The binder covered a patch of β-strands, with neighbouring loops and part of a helix, on a LytTR family transcriptional regulator from Paenibacillus.

The target sequence was: MSISVYCVRMDPVDNQVVCKNLDILNEVLFMGVTSRPVKKGVKAQYPPGIPMFVTAEATYFQLHSVESYQRMLLPHGFDLFHSSYLVNVPLVDRIEIGRYGNDAYFKGGGSIHVPVSRPKTEEYRQSCY

The starting design, a minibinder of 63 residues, was: QKYKEEFKDKEVIITRKELFILYEFFEAFKKNDKKEINKLYKKYKKQGMDEKIYYLAKYMAEQ

A model of the two together, with the target as the first chain:
Amino acid sequence: MSISVYCVRMDPVDNQVVCKNLDILNEVLFMGVTSRPVKKGVKAQYPPGIPMFVTAEATYFQLHSVESYQRMLLPHGFDLFHSSYLVNVPLVDRIEIGRYGNDAYFKGGGSIHVPVSRPKTEEYRQSCY
Amino acid sequence: QKYKEEFKDKEVIITRKELFILYEFFEAFKKNDKKEINKLYKKYKKQGMDEKIYYLAKYMAEQ
Repeated sequence: MSISVYCVRMDPVDNQVVCKNLDILNEVLFMGVTSRPVKKGVKAQYPPGIPMFVTAEATYFQLHSVESYQRMLLPHGFDLFHSSYLVNVPLVDRIEIGRYGNDAYFKGGGSIHVPVSRPKTEEYRQSCY
Repeated sequence: QKYKEEFKDKEVIITRKELFILYEFFEAFKKNDKKEINKLYKKYKKQGMDEKIYYLAKYMAEQ
């Protein structure tokens, strides 16, 4: 089963913006939210507050609302590990318990991680270290 | 439609300037604001906009 969504890659290659279908269920580790630039005078490269799809290879965004994708993906194995991070649970490798917070890591994701809320850490105790 | 087949399985490469034009059309299509869509089309077509940007925005908004 797959859900294909036409997305914009955030990291250009040779200053070109690539648009392509992304296989959400198989490629996306988690959906986050784009943020505003912190420094004054820096122009945004993309709208803030839109879906950010993080894969092992690159980060993409879509122009529909974060709420719309949360509703679409929750029935398909995604879960909110934190208020801003909708995680593809089948792709989670482990949850690391730390002194100052817990982080979920992903199969094939290297150092990519997201914070895990206390309730969700308890819910997924089998994946905890 | 014909343009859906052109985008369905293909990577499309655009410029950063075209990305900003895409944003404007996407918002207008999402709101179904026909007057704004026509205004944007006339404006950017006069500036030499590639037609693919219009159709890409429509395609993405319909998803």

A short binder strand paired with a target strand, Val12 and Ile14 making backbone hydrogen bonds to the target's Cys19 and Val17. The binder's second helix lay against target residues including Phe61 and Leu63, while its first and fourth helices met at the target's Tyr6. Nothing was measured in a laboratory: the structures were computed, and each effect was judged by a prediction model's interface score.

Trial 1 made the mutation Q63N at the binder's C-terminus, where glutamine rested on the target's Tyr6 and hydrogen-bonded to its backbone. The score was essentially unchanged. The shorter asparagine gave up both interactions and only grazed the target's His64 and Tyr69, suggesting that the glutamine's contacts were dispensable. Because only superior variants were carried forward, the starting sequence remained the best design so far.

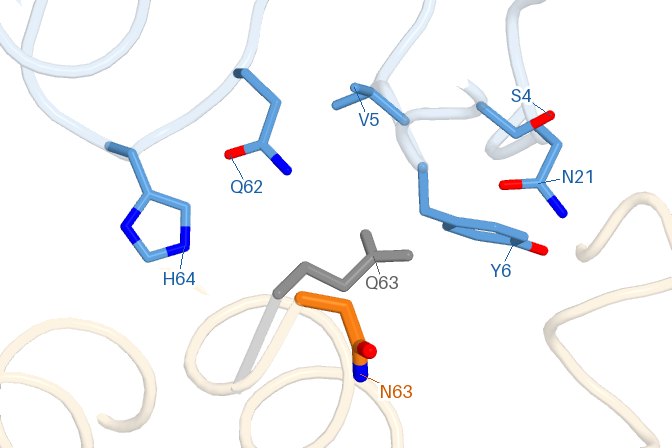
Q63N is shown with the old side chain in gray, the new one in orange, and target residues including Tyr6 and His64 in blue. Here and below, any dashes link polar atoms that lie close in one sampled model; the description keeps to bonds found in a majority of the models.

In trial 2, K8D reversed the charge of a loop residue whose backbone hydrogen-bonded to the target's Asn21. The variant was level with the best design so far. Aspartate merely brushed Asn21, so neither the bond nor the positive charge seemed important.

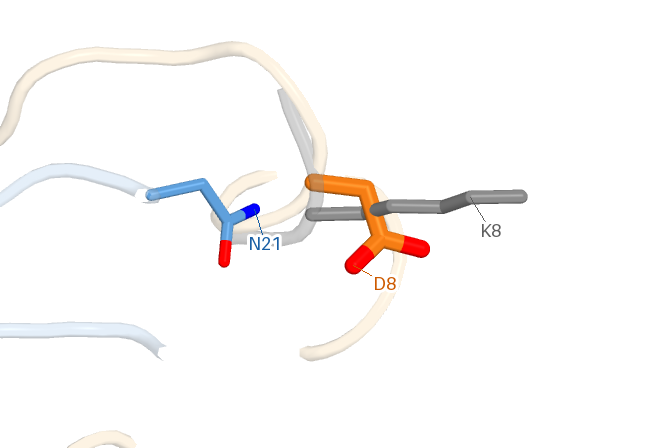
K8D is shown beside the target's Asn21.

Trial 3, K10V, altered a nearby loop residue with a backbone hydrogen bond to the target's Tyr6. By the score, little changed. Valine kept the bond, which probably explained the tolerance, since main-chain interactions can survive very different side chains.

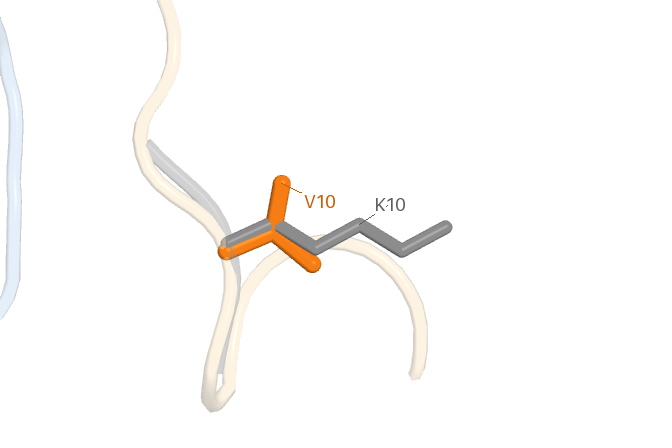
K10V is shown with no target residue near enough to be drawn.

Trial 4 introduced Y23D into the second helix, where tyrosine lay against the target's Pro47, Phe61 and Leu63 and hydrogen-bonded to the backbone of Gln45. This variant was far inferior by the score. Aspartate retained only Pro47, and new contacts from the binder's Leu19 and Phe20 did not compensate. A short, charged side chain probably could neither cover this nonpolar surface nor reach the tyrosine's hydrogen-bond partner.

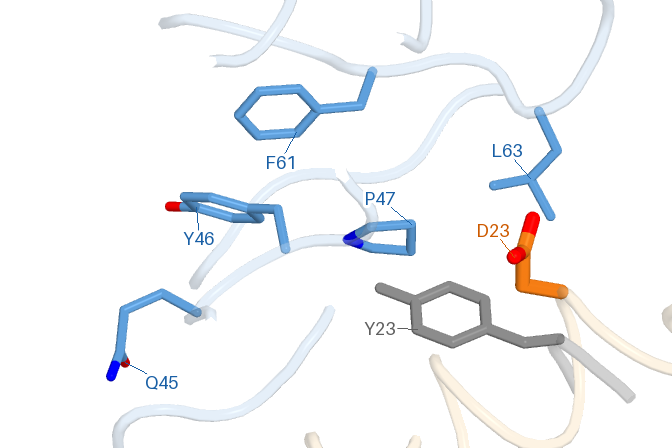
Y23D is shown among the target's Gln45, Tyr46, Pro47, Phe61 and Leu63.

The mutation in trial 5, Y59K, replaced a fourth-helix ring that leaned on the target's Tyr6. The result was comparable to the best design so far. Lysine still touched Tyr6, its long hydrocarbon stem perhaps standing in for the ring. A backbone hydrogen bond from the binder's Val12 to Tyr6 disappeared without evident cost.

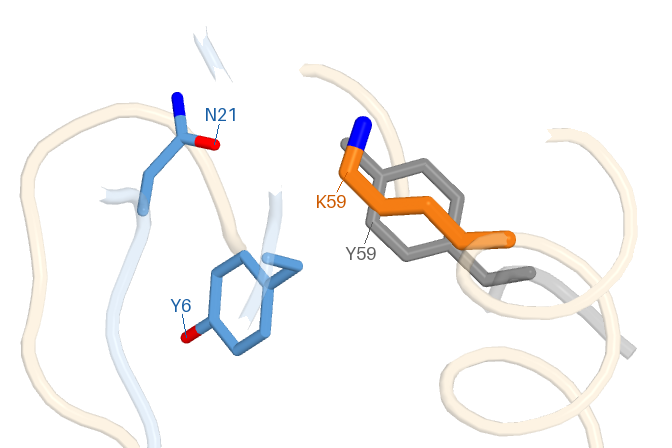
Y59K is shown with the target's Tyr6 and Asn21.

Trial 6 tested R16F in the second helix, where arginine hydrogen-bonded to the target's Gln45. The score marked it as inferior. Phenylalanine lost that bond and settled against the target's Met10. A nonpolar ring was probably a poor substitute for a flexible hydrogen-bond donor beside these target loops.

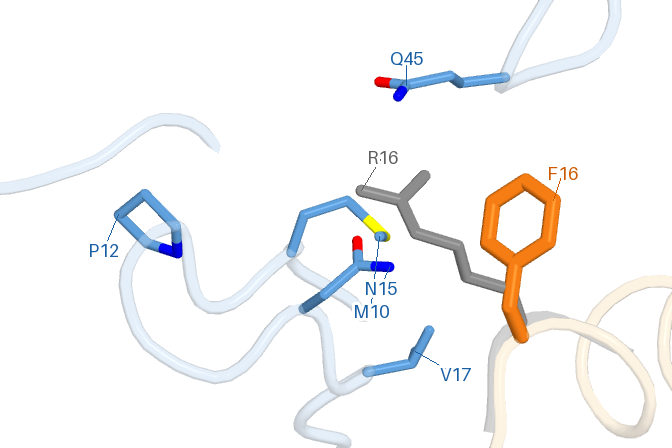
R16F is shown with the target's Met10, Pro12, Asn15 and Gln45.

In trial 7, I13T changed a strand residue that rested on the target's Gln16. It made no appreciable difference. Threonine only skimmed the target's Gln16, Val17 and Val18, but the flanking strand pairing survived, suggesting that the backbone mattered more here than the side chain.

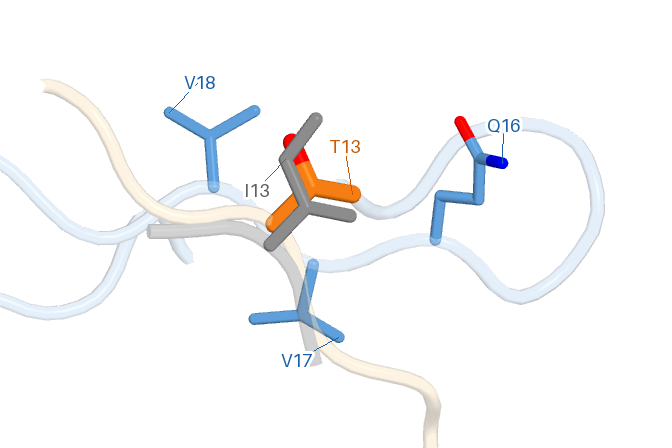
I13T is shown alongside the target's Gln16, Val17 and Val18.

Trial 8, F26T, removed a second-helix ring that contacted the target's Leu63 and His64. The score held roughly steady. Threonine kept only Leu63, but the binder's Leu22 now touched that residue too, and its Lys30 hydrogen-bonded to the Leu63 backbone. These additions may have offset both the missing ring and a lost contact between the binder's Tyr23 and Leu63.

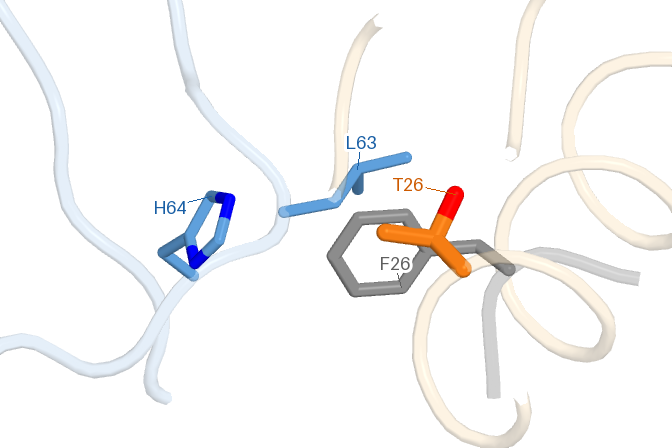
F26T is shown with the target's Leu63 and His64.

Trial 9 returned to the isoleucine lying on the target's Gln16, with I13L. The variant was on a par with the best design so far. Leucine turned to the target's Val18, while the binder's Asp9 replaced Lys8 as a hydrogen-bond partner of the target's Asn21. Position 13 again appeared permissive.

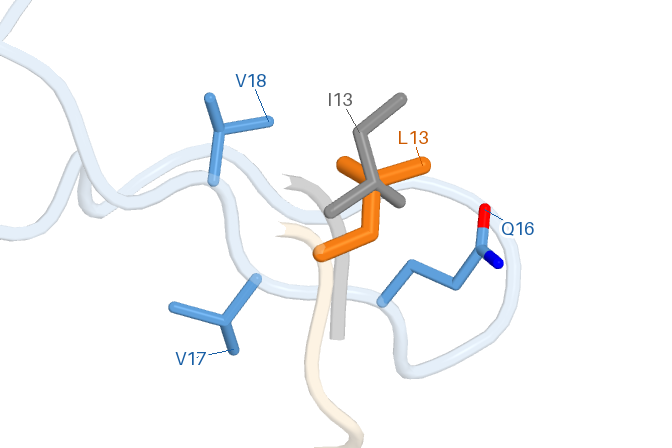
I13L is shown alongside the target's Gln16, Val17 and Val18.

Trial 10 made E11L just before the binder's strand, where glutamate lay against the target's Lys20. The score scarcely moved. Leucine contacted the target's Val18 instead, so any attraction between the opposite charges was presumably minor or balanced by the new nonpolar contact.

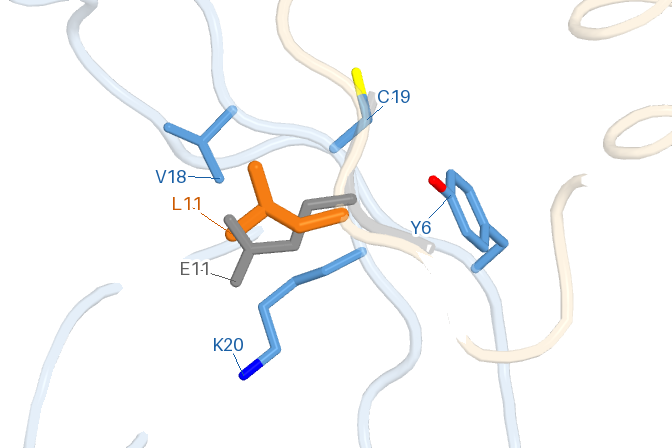
E11L is shown with the target's Tyr6, Val18, Cys19 and Lys20.

In trial 11, M60V replaced a fourth-helix methionine that touched the target's Tyr6 and made a backbone hydrogen bond to its His64. The mutation proved inferior by the score. Valine preserved both interactions, but the binder's Val12, Arg16 and Gln63 lost hydrogen bonds to the target. Being shorter, β-branched and less suited to helices, valine may have changed how the binder was seated.

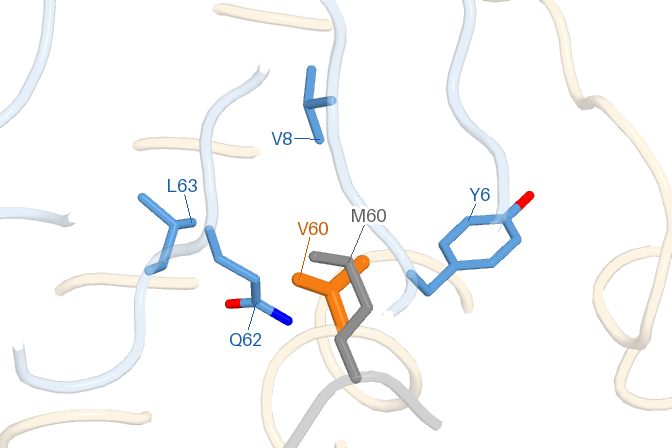
M60V is shown among the target's Tyr6, Val8, Gln62 and Leu63.

Trial 12, E11W, revisited the glutamate beside the target's Lys20. By the score, it was inferior to the best design so far. Tryptophan touched both Val18 and Lys20 on the target, so lost contacts did not explain the result. Since leucine had been tolerated, the bulk of the ring was a likelier cause than the missing charge.

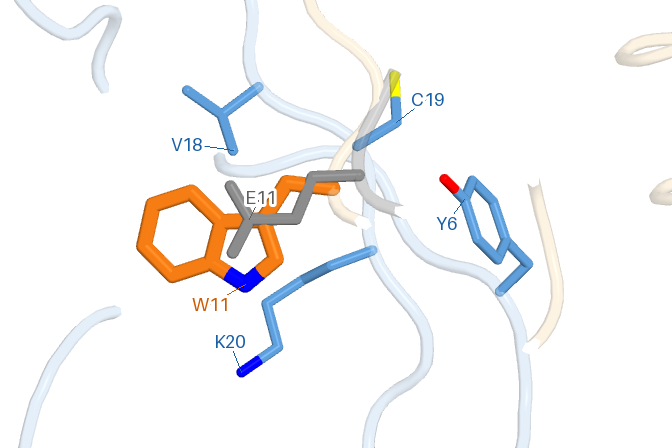
E11W is shown with the target's Tyr6, Val18, Cys19 and Lys20.

Trial 13 applied Q63M to the terminal glutamine that touched the target's Tyr6 and bonded to its backbone. The outcome was a near tie. Methionine lacked the hydrogen bond but lay against the target's Val5 and Tyr6. As with asparagine, the bond appeared unnecessary.

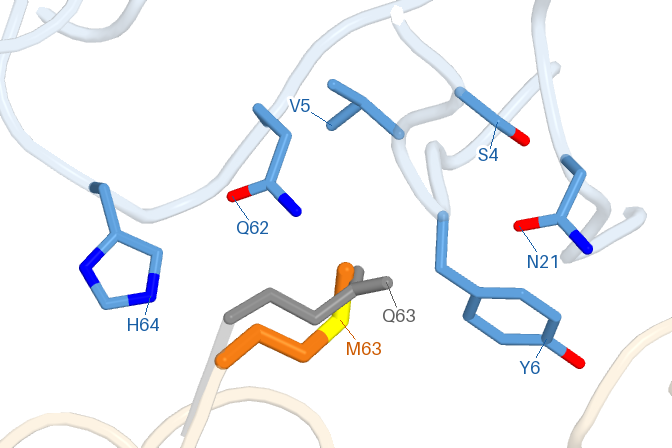
Q63M is shown with target residues including Val5 and Tyr6.

In trial 14, F26L exchanged the ring on the target's Leu63 and His64 for an aliphatic side chain. The variant came out inferior by the score. Leucine kept both contacts, although threonine had kept less and fared better, so size and hydrophobicity offered no simple explanation. The hydrogen bond from the binder's Lys30 seen with threonine did not appear, which may have contributed.

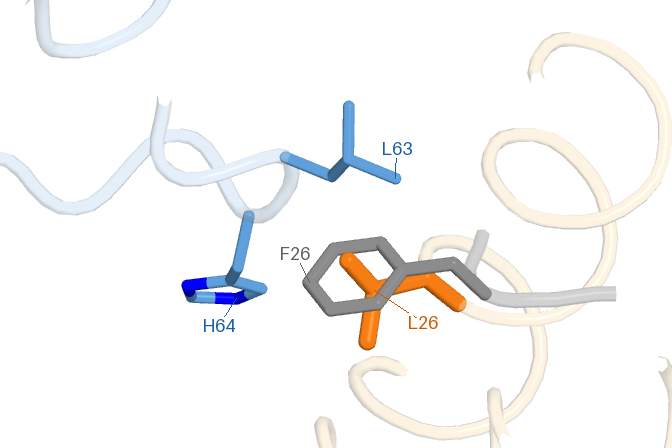
F26L is shown with the target's Leu63 and His64.

Trial 15 introduced A61H near the end of the fourth helix, where alanine made a backbone hydrogen bond to the target's His64. This variant was far superior by the score and became the best design so far. Histidine kept the same bond and added no steady contact of its own. However, the binder's Met60 gained a contact with the target's Val8 and a backbone hydrogen bond to its Gln62, while the binder's Phe20 reached the target's Lys43. That Phe20 contact had also appeared in neutral trials, so better seating of Met60 was the more plausible, though indirect, explanation.

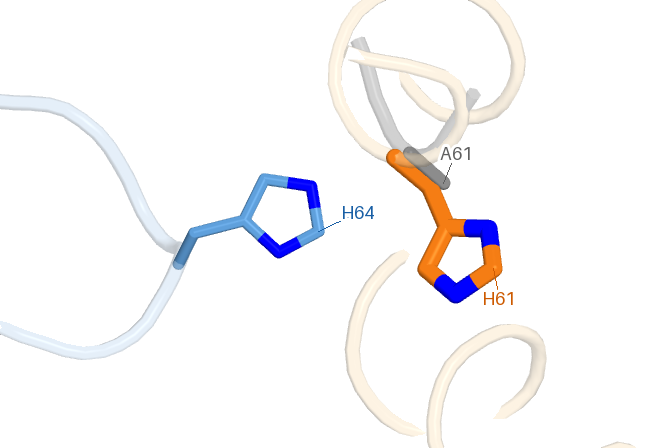
A61H is shown beside the target's His64.

Trial 16 added I13V to the design carrying His61, in which isoleucine still rested on the target's Gln16. The two designs scored about equally. Valine maintained the contact, as might be expected of a similar β-branched residue well suited to strands, and the mutation was not kept.

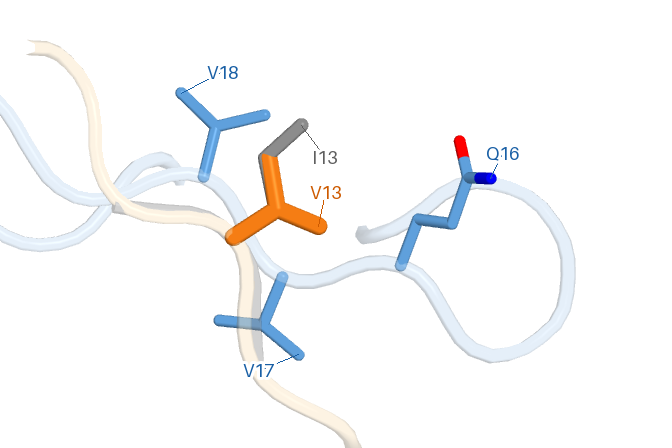
I13V is shown alongside the target's Gln16, Val17 and Val18.

Trial 17 tested R16A, the arginine now lying against the target's Pro12 and Asn15. The result was inferior by the score. Alanine still touched Pro12 and bonded to Asn15 through its own backbone, but the binder's Lys8, Val12 and Phe20 lost interactions with the target. With both a large and a small nonpolar replacement disfavored, arginine's polar tip or flexible reach probably mattered.

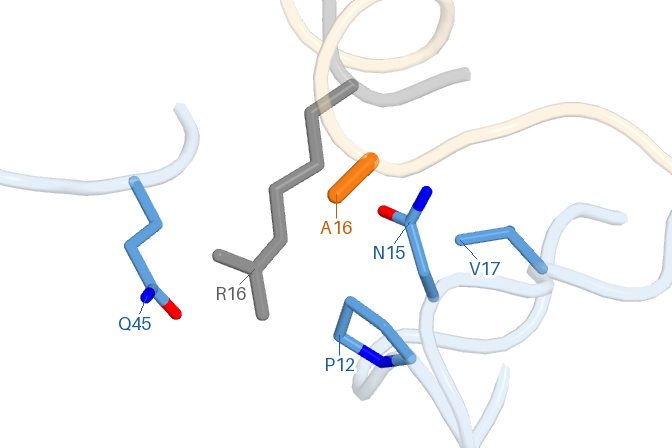
R16A is shown with the target's Pro12, Asn15, Val17 and Gln45.

In trial 18, E6L changed a first-helix glutamate that had no lasting contact with the target. The score rated the variant superior, and it became the best design so far. Leucine made no lasting contact either, and the binder's Lys8 lost its hydrogen bond to the target's Asn21, so the contacts did not explain the gain. Leucine may have steadied the binder's own fold.

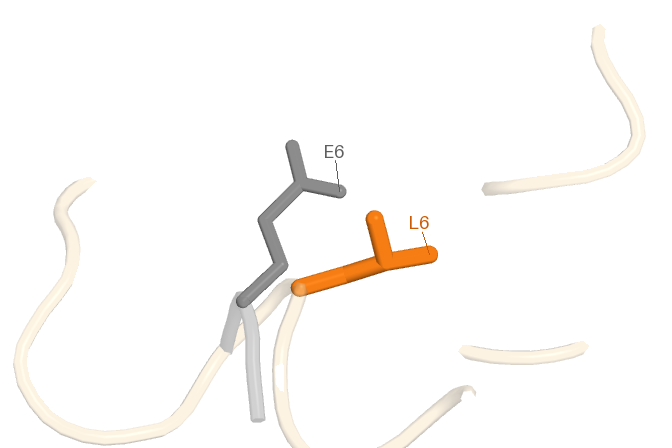
E6L is shown with no target residue near enough to be drawn.

The best design overall carried A61H and E6L, had a confidently predicted interface, and was far superior to the starting design by the score.

Its sequence was: QKYKELFKDKEVIITRKELFILYEFFEAFKKNDKKEINKLYKKYKKQGMDEKIYYLAKYMHEQ

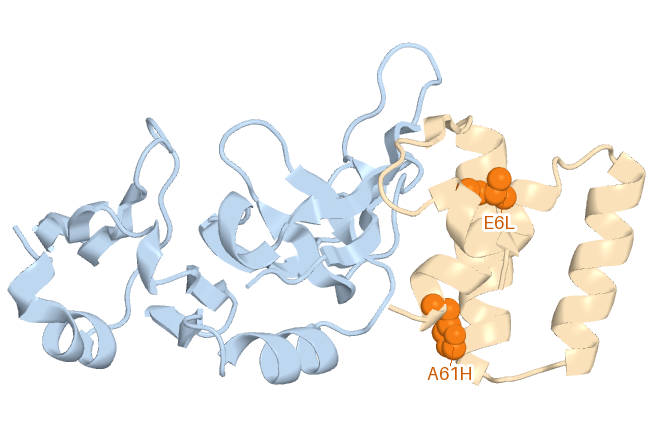
The final complex is shown with the target in pale blue, the binder in pale orange, and the side chains that differ from the start as orange spheres.

Against this target, the predictions favored a binder that paired Val12 and Ile14 with the target's strand and placed nonpolar side chains alongside. The binder's Leu19 covered the target's Val8 and Val17, while its Phe7, Leu56, Tyr59 and Met60 surrounded the target's Tyr6, although of all these only Tyr59 and Met60 were varied. The strongest predicted preferences in the binder were for tyrosine over aspartate at 23, supplying a ring and a hydrogen bond, and for histidine over alanine at 61. The predictions also favored a long, polar arginine at 16, a flexible methionine at 60, and leucine at 6, outside the contact surface. Position 26 accepted phenylalanine or threonine, and positions 8, 10, 13, 59 and 63 tolerated every replacement tried. The changes they advised against were, above all, a short acidic residue at 23, and also tryptophan at 11, phenylalanine or alanine at 16, leucine at 26 and valine at 60.